# Varying a helical minibinder against a YdhG-like protein

The binder covered a surface made mostly of strands and loops on a YdhG-like domain-containing protein from Alphaproteobacteria. This surface included an exposed tryptophan, a loop bearing histidine, cysteine and glutamine, and several lysines and arginines.

Target sequence: MTPPFASAEIATVFDRVPPDAREGLLRLRRLIFEVAAQDPEVGEVTETLKWGQPSYTAAKAGLGTPLRLGCSKRARFALLVHCQSRVIDNFANRYPAWDKFDGTRAVLFDTPEEVEPLRHGWLIRHALTYHRDKTNLKPNRVEPGRFN

Starting binder, 94 residues: SEEFLEKILEVYSNFSKSNKEKFLKEYKKELKKLGDNPTKEDIEIFVDGIYDFVMDLLFDDVELKEKAAKDLEEIRKLDINLSDLRKAAELMEQ

Folding the sequences together gives this model.
């Protein structure tokens, strides 16, 4: 079961977006918690607001880098990452030519159906465990069929 | 850095009175969350948040939004510390 929103303020952010964007964001939110629950190193996720956007980080200090959910000026909704991290680059190397990006900031979505559990679940797990083994985060360490 | 202060204050100075109030309120709230010992990554994430918030804040003013985006992309390249962020807040309150 997907956890309840951590606060009414966070729930309001989801309530204020158009229905199709809201559905897409809720699919991403659900996937974040599902990925975390399936990874013994992560487990618990902290849900907060960062600059008015829902933000998700592994509760274990220092393990990951935050994911954020929001609407994008370039798309209906987006999954945002720390833009100076290698999360987007590593994701694009692992799954080339599948997704739309805003540089290294975000994966962009136009419809809820574009949320894909395997691909976007990989991205989410990568962000949630980003600092687990810093030597394995080098940009040129992509091997086909391997997962972090 | 002096370049950070120059650019962030220029972005801020171009806001309407209403948008200055909204931005400064959120900036100070987020700054408090950093505490006294943020990591370099914490500061970088803070700066990412500025970009996203300003793009939303200026959504309807295409010319000002594009001008701000240019300055904020330059800010992202700078080596910014907690002292810089705190000084910006002080100057914006003036």
């Amino acid at each position: 079961m997907t956890p309840p929103f951590a606060s009414a303020e966070i729930a309001t952010v989801f309530d204020r977006v158009p229905p199709d964007a809201r559905e897409g964001l809720l699919r991403l939110r659900r996937l974040i918690f599902e990925v975390a629950a399936q990874d013994p190193e992560v487990g618990e996720v902290t849900e907060t607001l960062k600059w008015g956007q829902p933000s998700y980080t592994a509760a274990k200090a220092g393990l990951g880098t935050p994911l954020r959910l929001g609407c994008s000026k370039r798309a209906r909704f987006a999954l945002l990452v720390h833009c100076q991290s290698r999360v987007i680059d590593n994701f694009a190397n692992r799954y080339p030519a599948w997704d739309k990006f805003d540089g290294t900031r975000a994966v962009l979505f136009d419809t809820p159906e574009e949320v894909e559990p395997l691909r976007h679940g990989w991205l989410i797990r990568h962000a949630l465990t980003y600092h687990r083994d810093k030597t394995n985060l080098k940009p040129n360490r992509v091997e086909p069929g391997r997962f972090n | 850095s002096e370049e950070f202060l120059e650019k962030i204050l220029e972005v801020y100075s171009n806001f309407s009175k209403s948008n200055k109030e909204k931005f400064l309120k959120e900036y100070k709230k987020e700054l408090k969350k950093l505490g006294d010992n943020p990591t370099k990554e914490d500061i970088e994430i803070f700066v990412d948040g500025i970009y996203d918030f300003v793009m939303d804040l200026l959504f309807d003013d295409v010319e000002l939004k594009e001008k701000a985006a240019k300055d904020l992309e330059e800010i992202r390249k700078l080596d910014i510390n907690l002292s810089d962020l705190r000084k910006a807040a002080e100057l914006m309150e003036q």

In the starting design, binder helix 2 lay against target Trp51 and its neighbours. Helix 3 also met Trp51 and reached the target loop from His82 to Gln84, while helix 4 approached target Cys83 and Arg105. All structures and effects of sequence changes were predicted by computation, not measured. Each step was made on, and compared with, the parent sequence, meaning the best design up to that point.

## Step 1: D48T

Binder Asp48, in helix 3, formed hydrogen bonds to target His82 and the backbone of Cys83, and rested against that cysteine. If tested, D48T was expected to come out about level with the parent sequence, which was kept.

Threonine stayed against Cys83 but made neither hydrogen bond. Those bonds were apparently dispensable when a compact side chain preserved the cysteine contact.

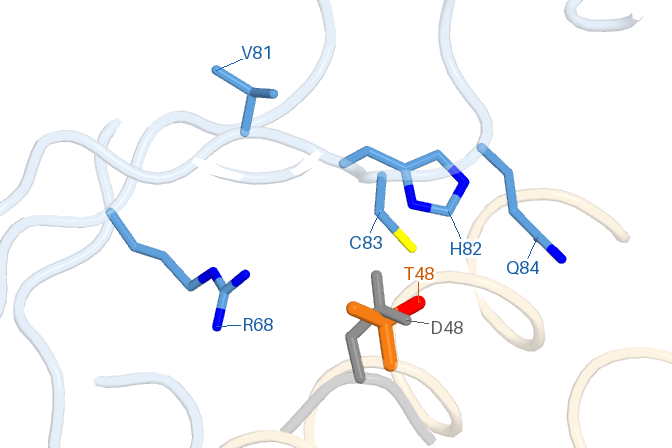
The D48T site, with the old side chain in gray, the new one in orange and target residues, including Arg68, His82 and Cys83, in blue. The close-ups each come from a single predicted structure, whose polar contacts are dashed; only those that persist from model to model count as bonds in the text.

## Step 2: E44L

Binder Glu44, a turn earlier in helix 3, hydrogen-bonded to target His82 and lay against both His82 and Gln84. The E44L variant showed essentially unchanged predicted binding and was not carried forward.

Leucine only grazed these residues. Elsewhere, binder Asp48 gained a salt bridge to target Arg68 and binder Arg76 a backbone hydrogen bond with target Gln84, while binder Glu41 lost contact with His82. The gains and losses may have cancelled.

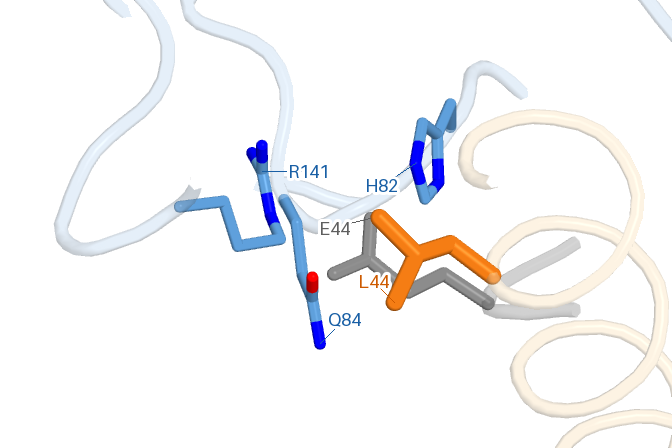
The E44L site with target His82, Gln84 and Arg141.

## Step 3: I45P/M55V

In binder helix 3, Ile45 sat against target Pro66 and His82, and Met55 lightly brushed target Lys73. With I45P/M55V in place, the binder was predicted to underperform the parent sequence, and both edits were dropped.

Neither new residue held a steady target contact. The binder shifted, its Glu30 leaving target Lys50 and its Glu41 leaving target Thr65 and His82. Proline lacks the backbone NH that a helix uses for hydrogen bonding and may have distorted helix 3, although its effect could not be separated from that of M55V.

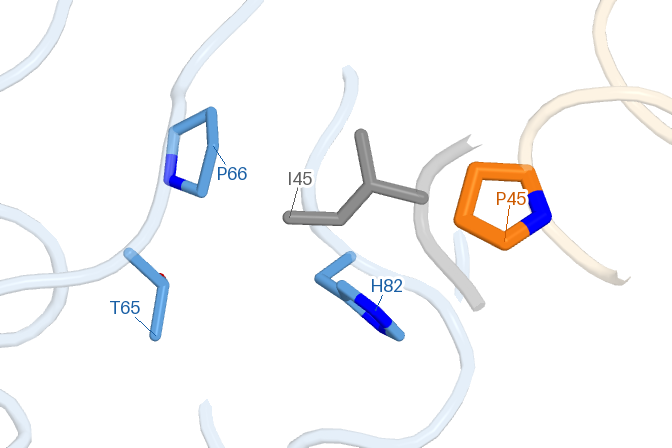
The I45P site with target Thr65, Pro66 and His82.

## Step 4: D48Y

This edit put an aromatic ring in place of binder Asp48, the hydrogen-bonding partner of target His82 and the Cys83 backbone. In the prediction, D48Y seemed to hurt binding, so aspartate stayed.

Tyrosine leaned on target Cys83 and Arg105 without making the hydrogen bonds. Threonine had given up the same bonds at no evident cost, so the likelier difficulty was fitting a bulky ring beside the loop.

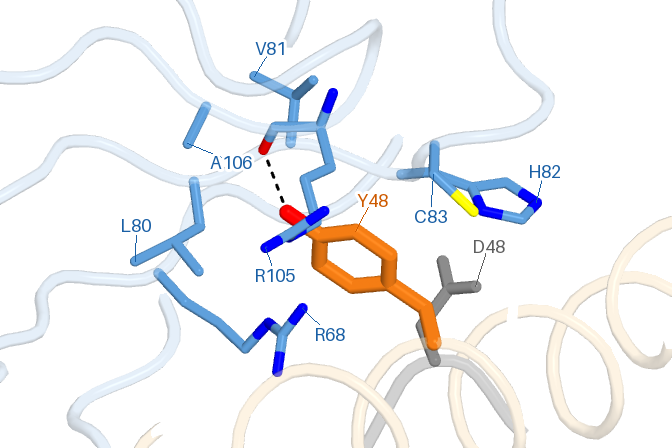
The D48Y site with nearby target residues, including Arg68, His82, Cys83 and Arg105.

## Step 5: V62D

Binder Val62, in helix 4, had no consistent contact with the target. In a test, V62D was expected to finish ahead of the parent sequence, and the variant became the new parent.

The aspartate formed a salt bridge with target Lys73. Valine could offer nothing to the charged tip of this loop lysine, so the carboxylate probably helped by bringing an unused position into the interface.

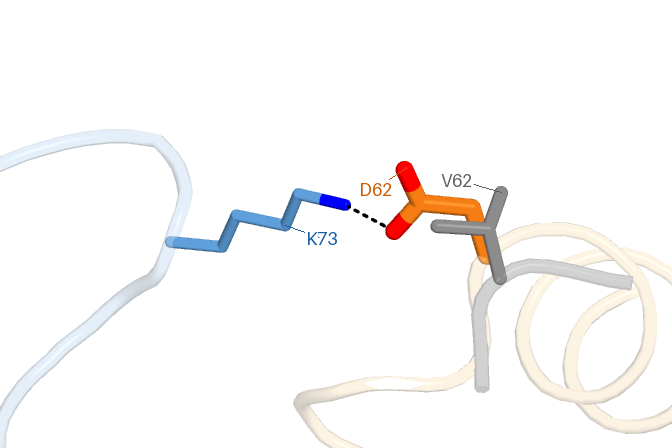
The V62D site with target Lys73.

## Step 6: R76E

Binder Arg76, farther along helix 4, touched target Cys83 and lay close to the similarly charged target Arg105. The R76E variant showed better predicted binding, and the edit joined V62D in the parent sequence.

Glutamate made a salt bridge with Arg105 and a backbone hydrogen bond with target Gln84. Binder Asp48 also settled against target His82. The charge reversal probably helped twice, by removing a repulsion and supplying an attraction in the same place.

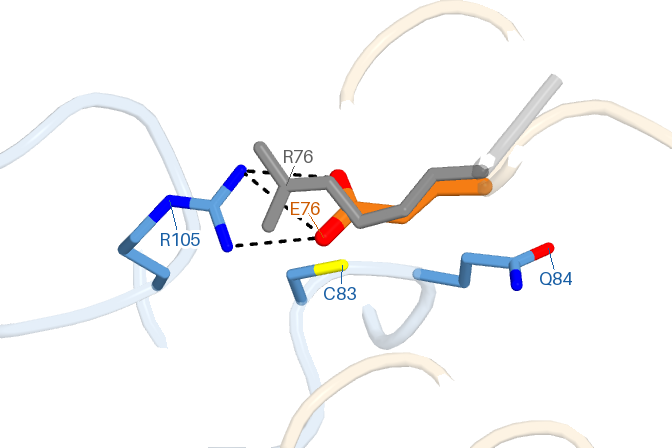
The R76E site with target Cys83, Gln84 and Arg105.

## Step 7: E44L/F46M

In binder helix 3, Glu44 contacted target His82 and Gln84, while Phe46 lay against target Trp51 and shared a backbone hydrogen bond with it. With E44L/F46M in place, the binder was predicted to fall far short of the parent sequence, and the pair was discarded.

Methionine kept both kinds of contact with Trp51, whereas leucine scarcely reached His82 and Gln84. Binder Asp48 traded its His82 hydrogen bond for salt bridges to target Arg68 and Arg105, and binder Lys29 lost its bridge to target Glu9. Since E44L alone had been neutral, loss of the aromatic ring was a plausible cause. That comparison used an earlier parent, however, and F46M was never tried alone.

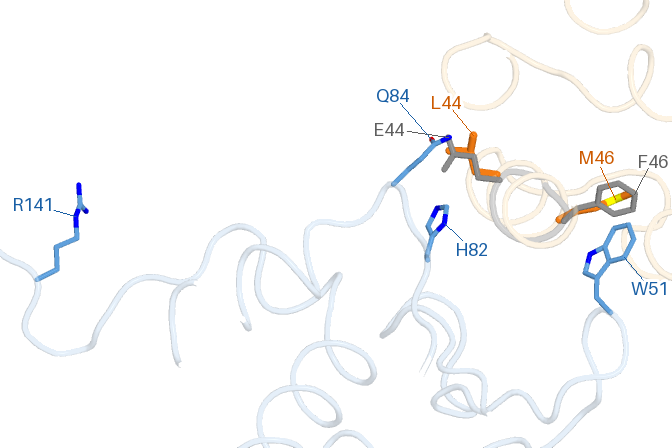
The E44L/F46M sites with target Trp51, His82, Gln84 and Arg141.

## Step 8: F53H

Binder Phe53 was another helix 3 residue pressed against target Trp51. By computation, F53H appeared to weaken binding, and phenylalanine was retained.

Histidine still touched Trp51, so the contacts alone did not explain the result. Its smaller, more polar ring may have been a poorer partner for the broad nonpolar face of tryptophan.

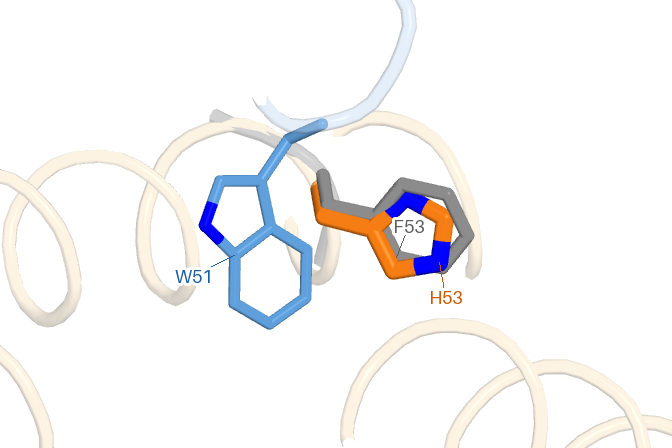
The F53H site with target Trp51.

## Step 9: E30Y

Binder Glu30, in helix 2, lay along target Lys50 and Trp51 and hydrogen-bonded to the Trp51 backbone. If tested, E30Y was expected to come out far behind the parent sequence, which remained unchanged.

The variant could not be placed reliably on the target, so no new contacts could be assigned. A rigid tyrosine ring may have been unable both to fit this space and to reproduce the bond made by the flexible glutamate.

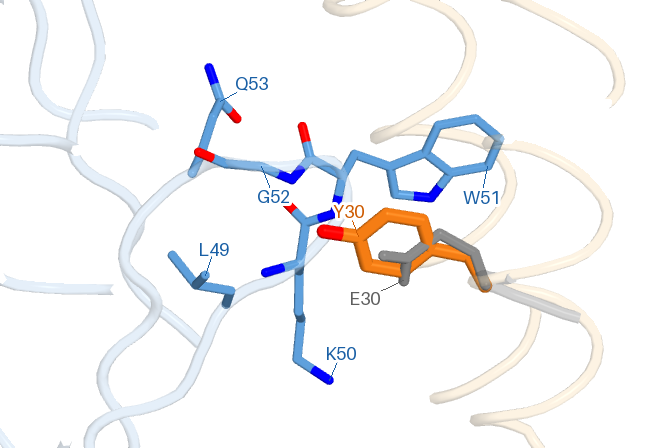
The E30Y variant laid onto the earlier design's pose, with target residues Leu49 through Gln53.

## Step 10: Y51K

Binder Tyr51, in helix 3, rested against target Arg105. The Y51K variant showed much poorer predicted binding and was set aside.

Lysine still touched Arg105 but brought a positive charge beside it. Binder Asp52 gained a salt bridge to that arginine, and binder Asp48 lost its packing with target His82. An aromatic ring can lie favorably against the flat charged group of arginine, so the edit probably both removed a good partner and added repulsion.

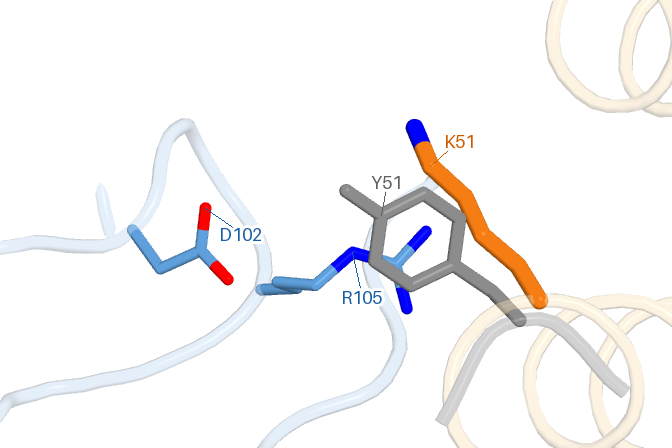
The Y51K site with target Asp102 and Arg105.

## Step 11: E26V/D48S

Binder Glu26, in helix 2, touched target Trp51, while binder Asp48 engaged target His82 and Cys83 through packing and hydrogen bonds. As modelled, E26V/D48S seemed to hurt binding severely, and neither edit was kept.

Valine remained against Trp51, but serine left the loop and hydrogen-bonded to target Arg105. Binder Asp52 gained a salt bridge to Arg105, and the bridge from binder Lys29 to target Glu9 disappeared. Unlike threonine in step 1, serine gave up the Cys83 contact. That may have mattered, but either edit or both could have caused the decline.

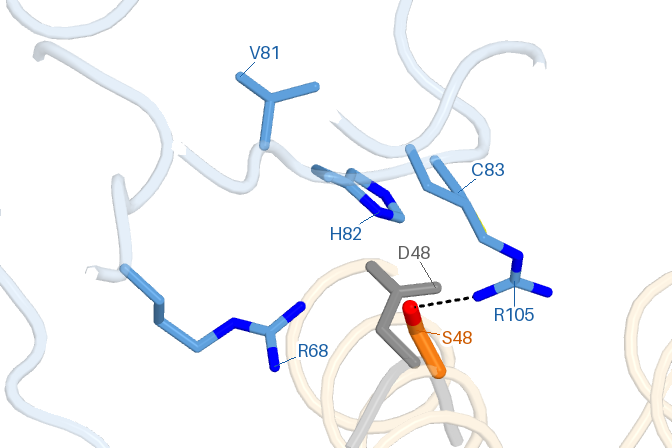
The D48S site with target residues including Arg68, His82, Cys83 and Arg105.

## Step 12: E44R

This edit reversed the charge of binder Glu44, which lay against target His82 and Gln84 and hydrogen-bonded to the histidine. With E44R in place, the binder was predicted to underperform the parent sequence by a wide margin, so glutamate stayed.

Arginine also hydrogen-bonded to His82, but the binder moved on the target. Its Glu41 lost its hold on target Thr65 and His131, while contacts appeared elsewhere with target Cys83, Gln84 and Arg105. Neutral leucine had been tolerated in step 2, so the added length and positive charge were likelier causes than loss of the acid.

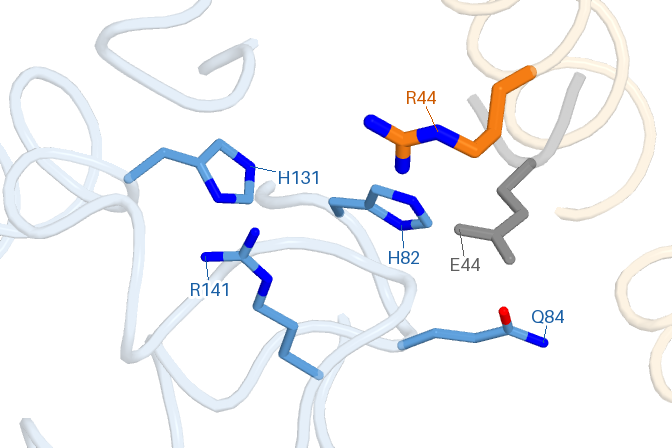
The E44R site with target His82, Gln84, His131 and Arg141.

## Step 13: Y51D

Here aspartate replaced binder Tyr51, the ring lying against target Arg105. In a test, Y51D was expected to finish behind the parent sequence, and it was not adopted.

Aspartate kept the contact and added a salt bridge to Arg105, so the contacts did not account for the loss. The penalty was smaller than with lysine, as charge would suggest, but both variants trailed tyrosine. The broad ring probably contributed more here than a charge pair did.

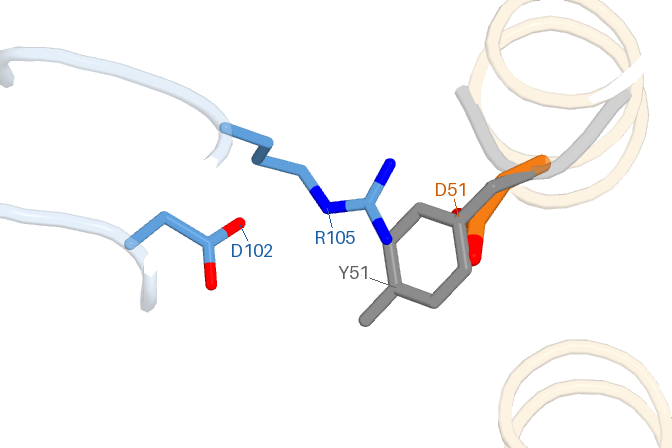
The Y51D site with target Asp102 and Arg105.

## Step 14: I50M/K65M

Binder Ile50, in helix 3, touched target Trp51, and binder Lys65, in helix 4, lay near the like charge of target Lys73. The I50M/K65M variant showed much better predicted binding and became the parent sequence.

Met50 maintained the Trp51 contact, and Met65 settled against Lys73. K65M plausibly exchanged repulsion for nonpolar contact along the lysine side chain, while the unbranched Met50 may have adapted better to the tryptophan. Neither edit was tried alone, so the gain belonged to the pair.

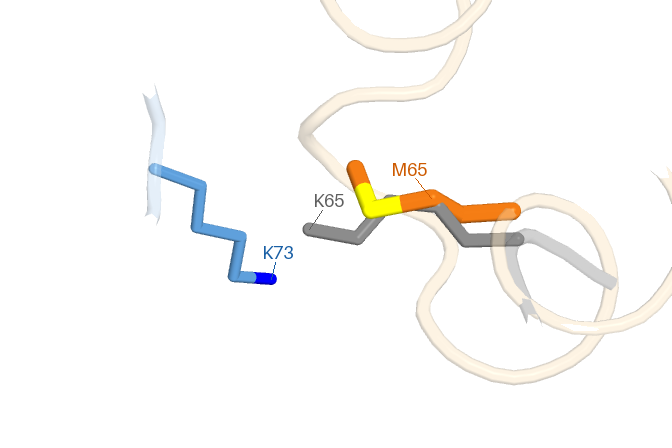
The K65M site with target Lys73.

## Step 15: G49K

Binder Gly49, in helix 3, made only glancing contact with target Trp51 and Arg68. With G49K in place, the binder was predicted to perform far below the parent sequence, and glycine was kept.

No dependable arrangement of the complex emerged. Having no side chain, glycine probably let the helix approach the target closely. Lysine would have crowded that space, besides placing a positive charge near Arg68.

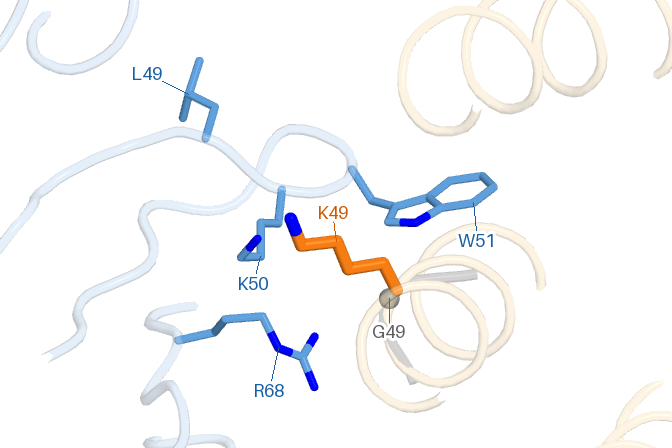
The G49K variant laid onto the earlier design's pose, with target Leu49, Lys50, Trp51 and Arg68.

## Step 16: G49V/E73Y

Binder Gly49 lay just within reach of target Trp51 and Arg68, and binder Glu73, in helix 4, skimmed target Arg105. In the prediction, G49V/E73Y seemed to hurt binding greatly, and the parent sequence stood.

The binder's position on the target was again uncertain. Valine is uncharged, so crowding at position 49 would fit both this result and the previous one, although a contribution from E73Y could not be excluded.

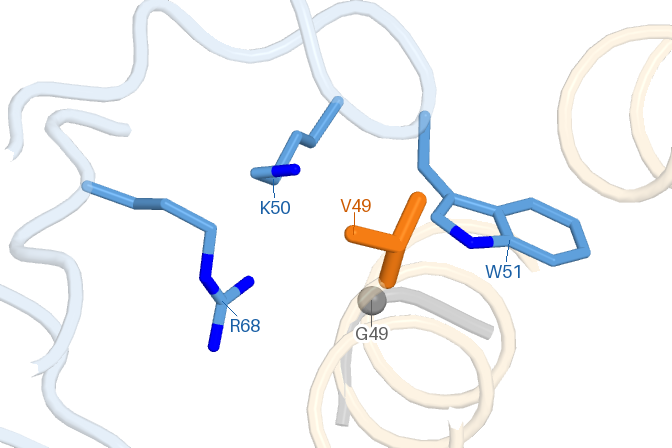
The G49V site, with the variant laid onto the earlier design's pose beside target Lys50, Trp51 and Arg68.

## The resulting design and what the target favored

The best design came from step 14 and carried I50M/V62D/K65M/R76E. Its predicted binding was far better than that of the start, and its interface was modelled with confidence.

Final binder sequence: SEEFLEKILEVYSNFSKSNKEKFLKEYKKELKKLGDNPTKEDIEIFVDGMYDFVMDLLFDDDELMEKAAKDLEEIEKLDINLSDLRKAAELMEQ

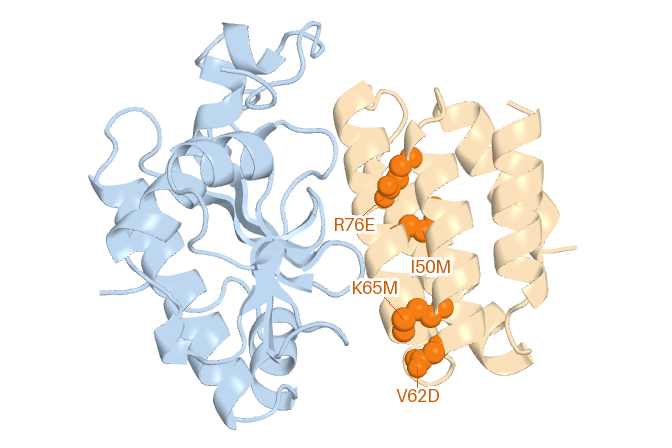
The whole final complex, with the target in pale blue, the binder in pale orange and side chains that differ from the start as orange spheres.

The predictions favored a largely nonpolar cradle for target Trp51, built from binder Phe23, Tyr27, Phe46, Met50 and Phe53. Beside it, binder Glu26, Glu30 and Lys33 hydrogen-bonded to the target backbone, and Lys29 paired with target Glu9. Glycine was preferred at binder position 49, where there appeared to be little room.

Around target His82, the favored design retained binder Glu41, Glu44, Ile45 and Asp48. Leucine at 44 and threonine at 48 were each tolerated in the starting design, which suggested that fit mattered more there than any one hydrogen bond.

The target's basic residues were best met by acidic or uncharged partners. Binder Asp52 paired with target Arg68, binder Asp62 and Met65 with target Lys73, and binder Glu76 and Tyr51 with target Arg105. The predictions argued against positive charge near these residues or at binder position 44, bulky rings at 30 and 48, histidine at 53, and possibly proline within helix 3. At binder position 51 they favored keeping the aromatic ring, even over an acid that made a salt bridge.